The target was a bacterial AAA family ATPase: MYTRRVADRPKRVAVLGLAGTGKTRFGRALSERLGAPFVELDALHWRPGWVEATATELRELVEPLVAGETWVVDGAYRRKIGDLVLASADLVVWLDLPVWVWFPRLLRRTLRRAIRREEFLNGNRETLRGALWSRDSLLLYALRSRASVRRRYPTELAAYNLVRLRSRSDVDRFLRAL

The starting design was a 78-residue minibinder: MTRMEILRKFFKEEFGLTDDQFDAFIQWLGGDPREMSPEAKKLFFEALKKFALGLGFTEEEYEDFMEEFGQNPEAFFQ

In silico complex, binder last:
Amino acid sequence: MYTRRVADRPKRVAVLGLAGTGKTRFGRALSERLGAPFVELDALHWRPGWVEATATELRELVEPLVAGETWVVDGAYRRKIGDLVLASADLVVWLDLPVWVWFPRLLRRTLRRAIRREEFLNGNRETLRGALWSRDSLLLYALRSRASVRRRYPTELAAYNLVRLRSRSDVDRFLRAL
Amino acid sequence: MTRMEILRKFFKEEFGLTDDQFDAFIQWLGGDPREMSPEAKKLFFEALKKFALGLGFTEEEYEDFMEEFGQNPEAFFQ
Repeated sequence: MYTRRVADRPKRVAVLGLAGTGKTRFGRALSERLGAPFVELDALHWRPGWVEATATELRELVEPLVAGETWVVDGAYRRKIGDLVLASADLVVWLDLPVWVWFPRLLRRTLRRAIRREEFLNGNRETLRGALWSRDSLLLYALRSRASVRRRYPTELAAYNLVRLRSRSDVDRFLRAL
Repeated sequence: MTRMEILRKFFKEEFGLTDDQFDAFIQWLGGDPREMSPEAKKLFFEALKKFALGLGFTEEEYEDFMEEFGQNPEAFFQ
């Protein structure tokens, strides 16, 4: 399904998926296979001092990047910049790995780090709750976003040239065919 | 208090784990999950549910999440 014919190699690829589930690693691998520059939108979005880029600032940074002939962009930031990235892509790849590929290891790693912190050992139990239950926790974000993303993306992305990778095997086959 | 006593108190008070559920959860967390018995694995999943609900998952969200693991529940113990 997801190589196009040999002569139809993608040049401009948007990569979507939940943060913390391997999206950036996949995007870098794809960039290397295509010989295309790799752009992480998160790196553009977070200005110095942990200040979020405005919609206008982010659009100004992204427009010249997606106007290029080849690229791999990790993310889309549709709430801030609409369809700028997706409309510019000739392929949209949705990395949709099953929770059993990433969640148990992410959970185990997150908890092990939290209970080893000196603050927790000194009886500061809010440190554990903060590491696990904060709004910025990749663990909670991935879990809460997953159901929503899986409901919305089939419809929202239907207009694009979409490849949905549902397994490590799908990822490997996709990358080998490039 | 020892680290284990701190953890046990925390998980029992914040998530409502029984002692057996805590022991299974800690075996998974700190030991080798590949060595867990079928009984320990069952207790682990009971603990995992209480843990998820305590983190703010609704019953529906947890059930939807775990339905996907029905294809490979052993992934937790690898």

The site was a largely helical face of the target, where hydrophobic residues such as Val99, Trp100, Phe103, Leu107, Leu111, Phe120, Leu132 and Leu143 lay among several arginines. All target residues named here are numbered above 90, so lower numbers belong to the binder. Each candidate was compared with the best design so far, called the parent sequence. All structures and binding effects came from computation, not experiment.

The first candidate combined Arg3Phe and Gln71Glu. Arg3 had rested against target Leu121, while Gln71 had grazed Trp100. Predicted affinity fell. No reliable binding pose emerged, so the loss could not be traced to either mutation.

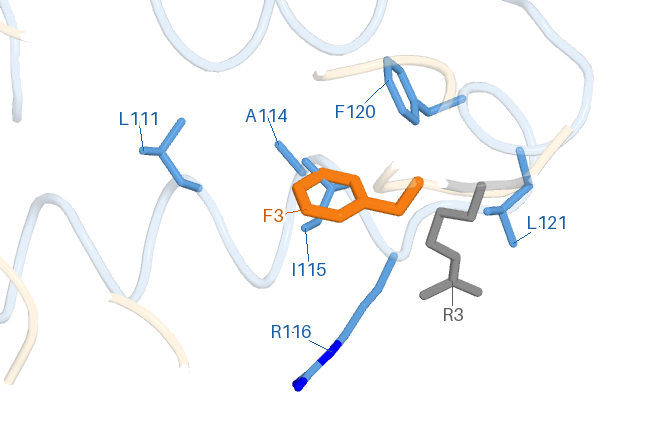
Arg3Phe is overlaid on the parent pose near target Phe120 and Leu121, with the old side chain gray, the new one orange and target residues blue. Throughout, dashed lines are the polar contacts of just the one model drawn; only those that persist from model to model count as bonds in the text.

Leu29Asp came with Glu68Trp. Leu29 had contacted target Arg108, Leu111 and Arg112, and Glu68 had formed salt bridges with Arg146 and Arg150. The pair was predicted to weaken binding, and the binder could not be placed with confidence. Lost hydrophobic packing, lost charge pairing or both may have been responsible.

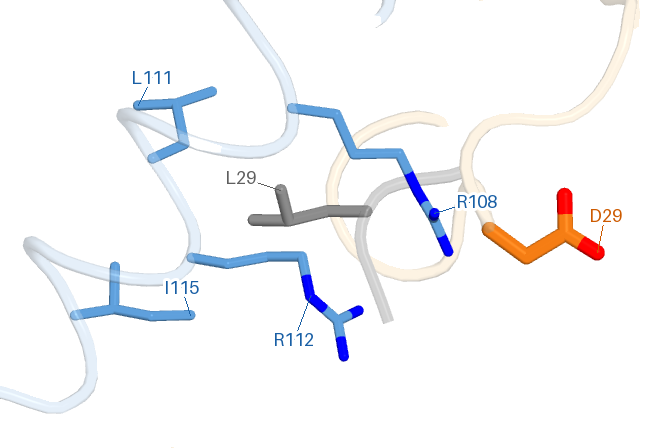
Leu29Asp is overlaid on the parent pose beside target Arg108, Leu111 and Arg112.

Glu14Leu and Phe57Asp replaced a glutamate paired with target Arg125 and Arg129 and a ring touching Leu143. Predicted affinity held about level. The binder adopted a different pose, with Asp57 hydrogen-bonding to the Val99 backbone and pairing with Arg146 and Arg150, perhaps offsetting the lost salt bridges.

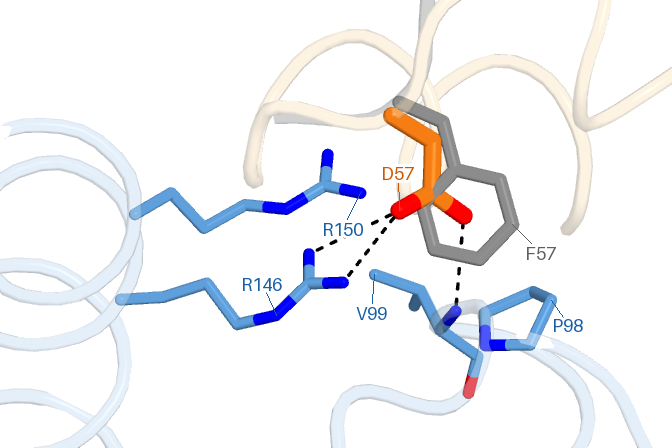
Phe57Asp appears near target Val99, Arg146 and Arg150, with the parent overlaid on the new pose.

Phe51Ala removed a ring in binder helix 3 that lay against target Leu107, Leu111 and Leu132. It was predicted to be tolerated. Alanine made no consistent target contact, suggesting that this ring was dispensable here despite its hydrophobic neighbors.

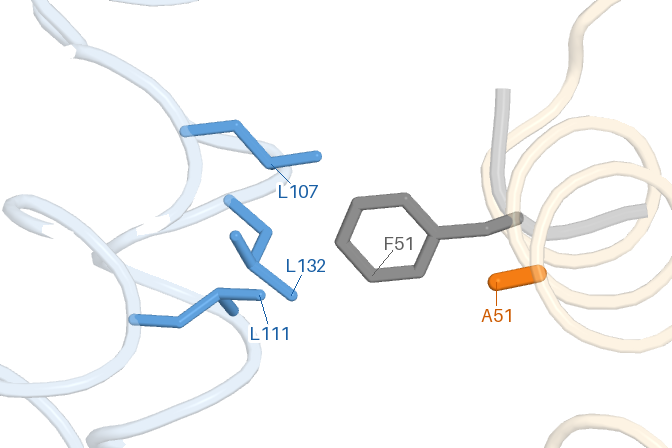
Phe51Ala is shown with target Leu107, Leu111 and Leu132.

Leu7Lys and Phe65Arg put positive charges at two hydrophobic contacts: Leu7 had touched target Ile115 and Phe120, and Phe65 had touched Val99, Phe103 and Leu143. Computed binding changed little. Lys7 kept both partners, probably through its hydrocarbon stem, while Arg65 only brushed Leu143 and Arg144. The contacts did not explain why that cost so little.

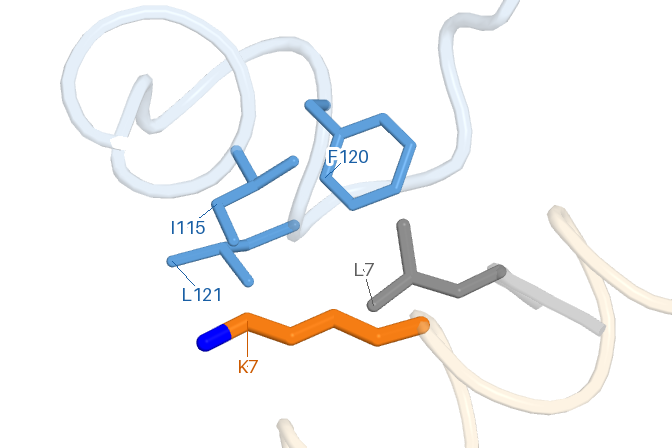
Leu7Lys is shown with target Ile115, Phe120 and Leu121.

Leu7Ile altered the branching of the same residue beside target Ile115 and Phe120. The mutation was predicted to be harmless. Isoleucine retained only Ile115, again suggesting some latitude at this position.

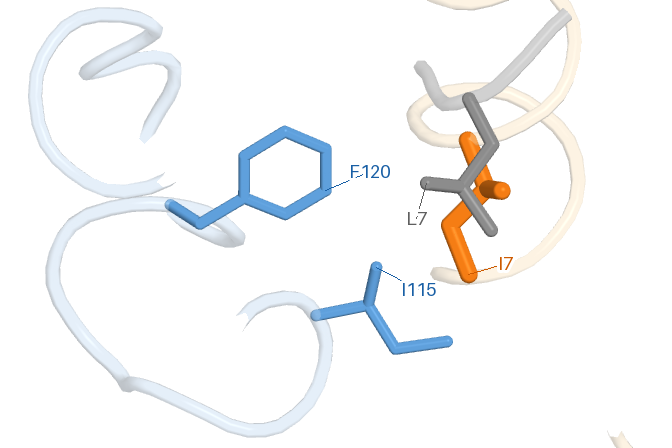
Leu7Ile appears beside target Ile115 and Phe120.

Trp28Glu replaced a helix 2 ring lying against target Leu107 and Arg108. It was computed to be unfavorable and gave no dependable pose. A nearby arginine apparently could not compensate glutamate for the loss of a broad aromatic surface.

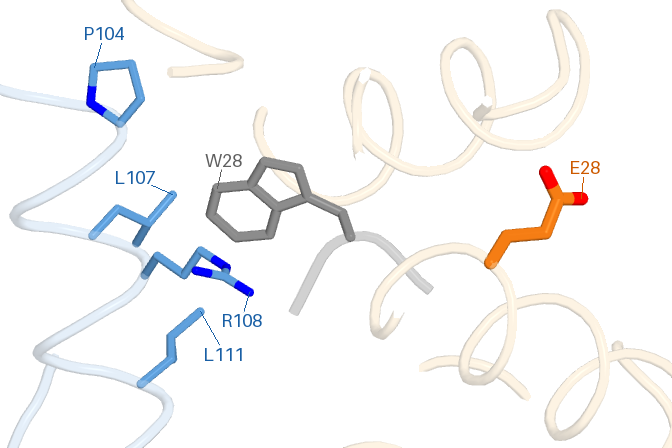
Trp28Glu is overlaid on the parent pose near target Leu107 and Arg108.

Arg3Asn shortened and neutralized the side chain touching target Leu121. Predicted affinity was essentially unchanged. Asparagine still reached Leu121, so that contact seemed not to require a charge.

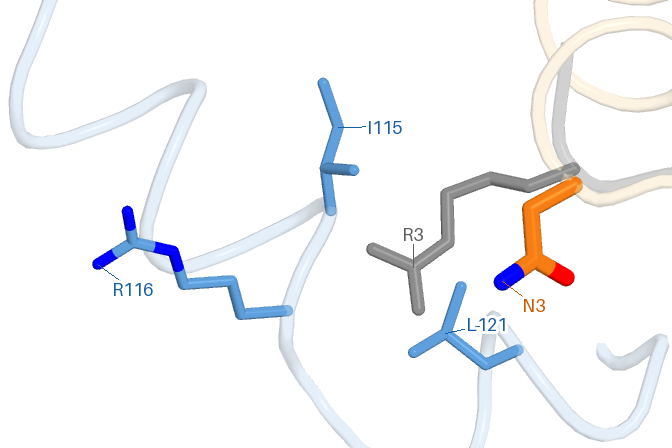
Arg3Asn is shown with target Ile115, Arg116 and Leu121.

Pro33Asp changed a binder loop residue that leaned on target Arg108. The computed effect was neutral. Aspartate found no stable partner and Gly31 lost its backbone hydrogen bond to Arg108, though new packing between Trp28 and target Pro104 may have compensated.

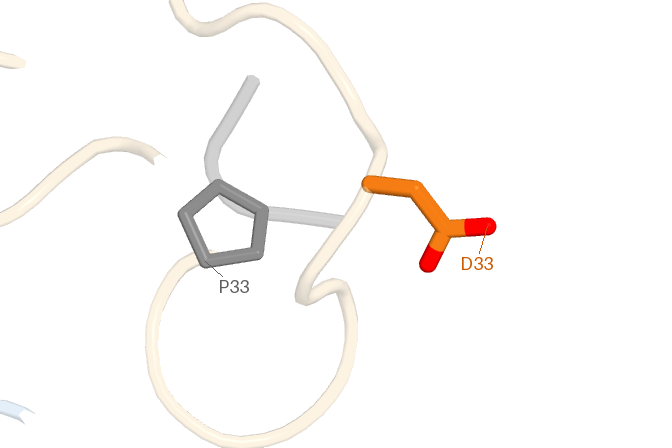
Pro33Asp is shown with the parent overlaid on the new pose and no target residue close enough to draw.

With the starting design still the parent sequence, Gly30Glu added a side chain in helix 2, where glycine had scarcely reached target Arg112. Predicted affinity rose sharply. Glu30 formed a salt bridge with Arg116 and lay against Ile115, as Leu29 now also did. Unlike the acids tried at positions 28 and 29, this one sacrificed no hydrophobic side chain, which probably made its charge pairing a net gain. The candidate became the parent sequence.

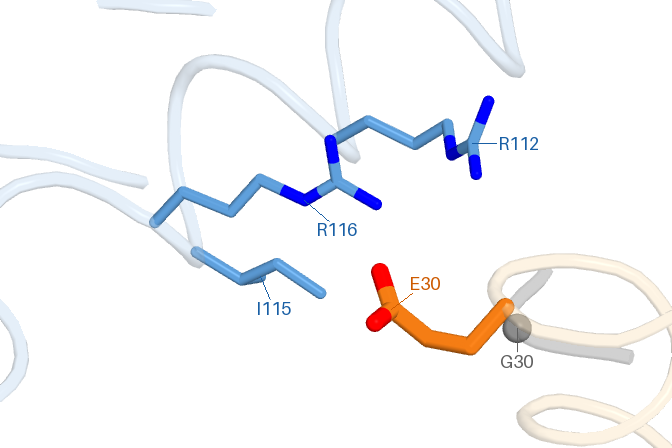
Gly30Glu appears with target Arg112, Ile115 and Arg116.

Phe65Leu and Gln71Leu changed two helix 4 residues, the first contacting target Val99, Phe103 and Leu143 and the second Trp100. Together they were predicted to be tolerated, without a gain, and were not kept. The leucines held the same partners, consistent with an even exchange of packing.

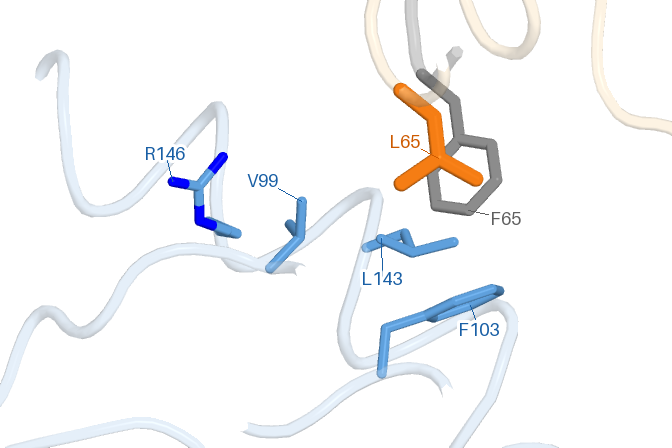
Phe65Leu is shown with target Val99, Phe103 and Leu143.

Phe57Leu trimmed a loop residue resting on target Leu140 and Leu143. It was predicted to strengthen binding and was carried forward. Leu57 contacted Leu143 and Arg144, while the backbone of binder Leu55 gained a hydrogen bond to Trp133. The smaller side chain may have let this region settle more snugly.

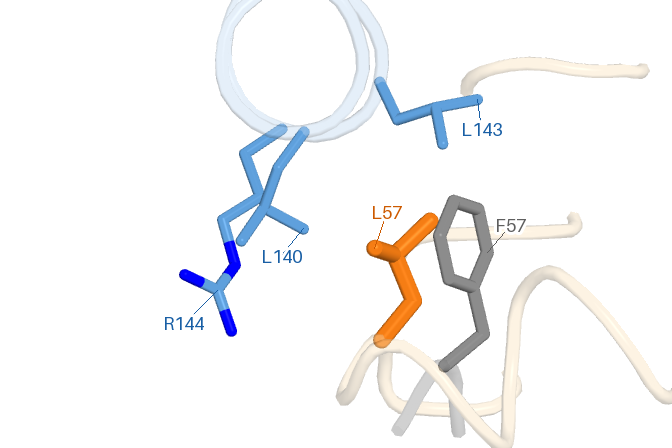
Phe57Leu appears beside target Leu140, Leu143 and Arg144.

Ile6Phe enlarged a helix 1 residue touching target Phe120. Predicted affinity hardly moved, and the parent sequence stood. The ring reached Gly123, Asn124 and Arg125 as well, but these less hydrophobic partners perhaps offered it little.

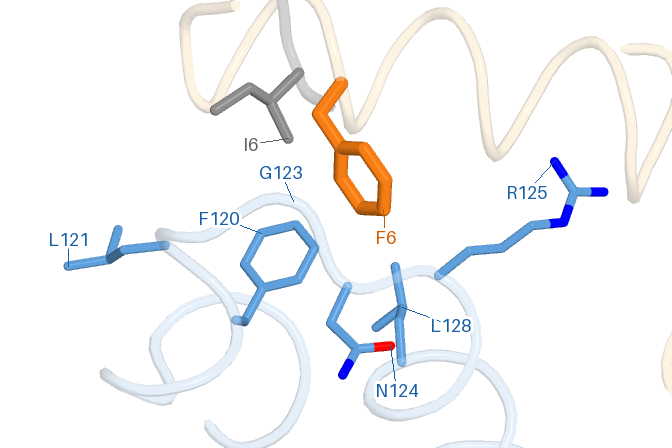
Ile6Phe is shown with target Phe120, Gly123, Asn124 and Arg125.

Phe25Tyr accompanied Phe51Ile. Both original rings had touched target Leu111, and Phe51 had also met Leu132 and Leu139. The combination was predicted to be damaging and was dropped. Tyr25 kept its contact, but Ile51 had no consistent partner and the Leu55 hydrogen bond to Trp133 disappeared. Since Phe51Ala had been tolerated in an earlier background, the tyrosine hydroxyl near a leucine was also a suspect, though neither mutation was isolated.

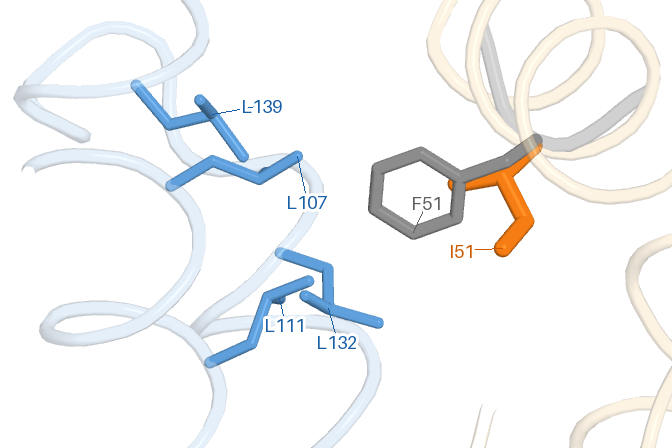
Phe51Ile appears among target Leu107, Leu111, Leu132 and Leu139.

Ala52Val was paired with Phe69Met. Ala52 had lacked a stable target contact, whereas Phe69 had spanned Val99, Trp100, Phe103 and Pro104. The pair was computed to be favorable, and both entered the parent sequence. Val52 reached Leu143, Met69 kept Val99 and Trp100, and binder Phe10 and Phe15 gained contact with Leu132. Redistributing hydrophobic bulk may have improved the overall fit.

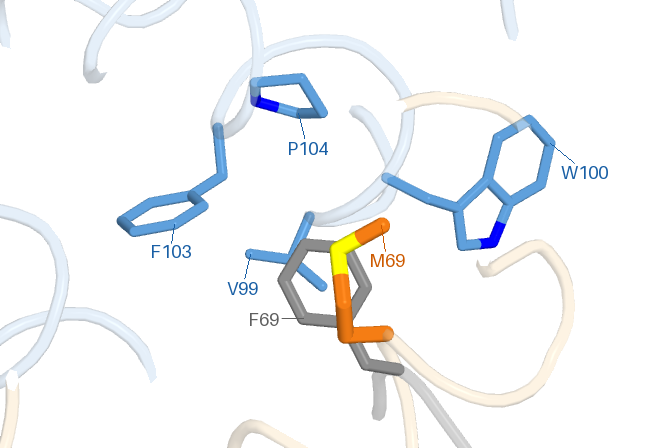
Phe69Met is shown with target Val99, Trp100, Phe103 and Pro104.

Glu61Asp and Phe76Leu shortened an acid paired with target Arg144 and replaced a ring against Phe103 and Pro104. Predicted affinity rose, and both were retained. Asp61 only skimmed the target and Leu76 kept just Pro104, so local contacts did not explain the gain. It may have arisen in helix 1, where Arg3, Leu7 and Phe10 newly met target Phe120, Leu128 and Trp133, respectively.

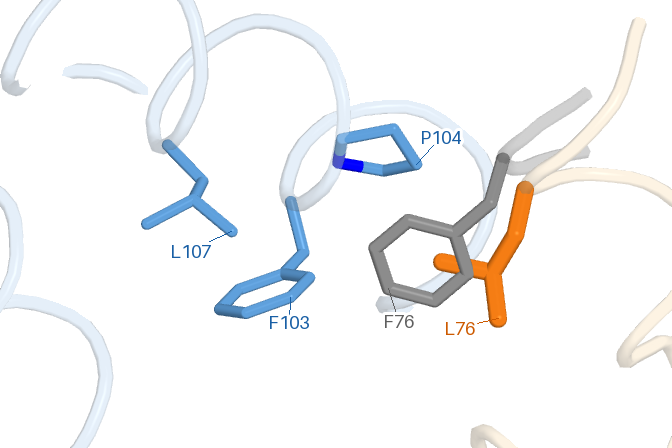
Phe76Leu appears near target Phe103, Pro104 and Leu107.

Ile6Phe was tried again in this background, where Ile6 touched target Phe120 and Gly123. It was predicted to be harmless but no help, and was not adopted. The ring contacted Gly123, Asn124, Arg125 and Leu128, while Leu7 lost Leu128 and Phe10 lost Trp133, suggesting a trade of contacts.

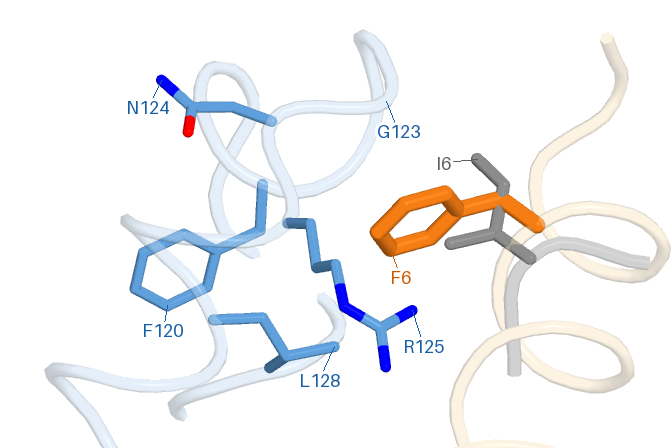
Ile6Phe is shown with target Phe120, Gly123, Arg125 and Leu128.

The best design carried Gly30Glu, Ala52Val, Phe57Leu, Glu61Asp, Phe69Met and Phe76Leu. It had a confidently modelled interface and was predicted to bind far better than the start: MTRMEILRKFFKEEFGLTDDQFDAFIQWLEGDPREMSPEAKKLFFEALKKFVLGLGLTEEDYEDFMEEMGQNPEALFQ

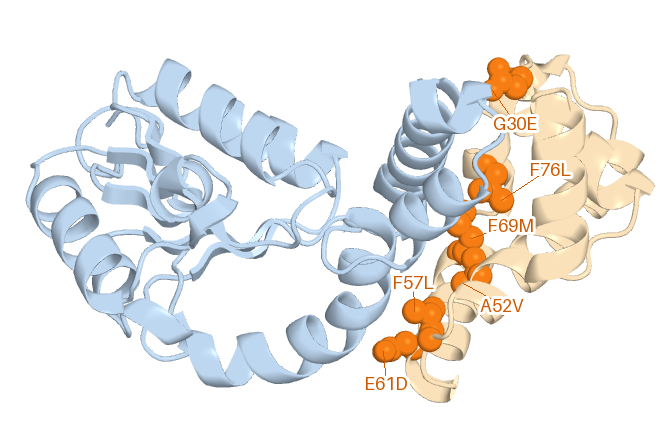
The final complex has the target in pale blue and the binder in pale orange, with side chains that differ from the start as orange spheres.

Overall, the predictions favored broad hydrophobic packing supported by acids facing the target's arginines. Binder Ile6, Leu7, Phe10 and Phe15 covered the region around target Phe120, Leu128 and Leu132. Phe25, Trp28 and Leu29 covered Leu107 and Leu111, while Leu55 and Leu57 met Trp133 and Leu143. Phe65, Met69 and Leu76 covered the stretch from Val99 to Pro104. Among the acids, Glu13 and Glu14 served the Arg125 and Arg129 patch, and Asp64 and Glu68 the Arg146 and Arg150 patch. Glutamate at position 30 gave the largest predicted gain, although its Arg116 salt bridge was not evident in the final model.

The predictions also favored moderate size at some positions: leucine at 57, methionine at 69 together with valine at 52, and leucine at 76 together with aspartate at 61. Extra bulk at position 6 brought no benefit. They disfavored exchanging Trp28 for glutamate, as well as the pairs Leu29Asp with Glu68Trp, Arg3Phe with Gln71Glu, and Phe25Tyr with Phe51Ile. On this arginine-rich surface, added negative charge was predicted to help most where it left the hydrophobic side chains in place.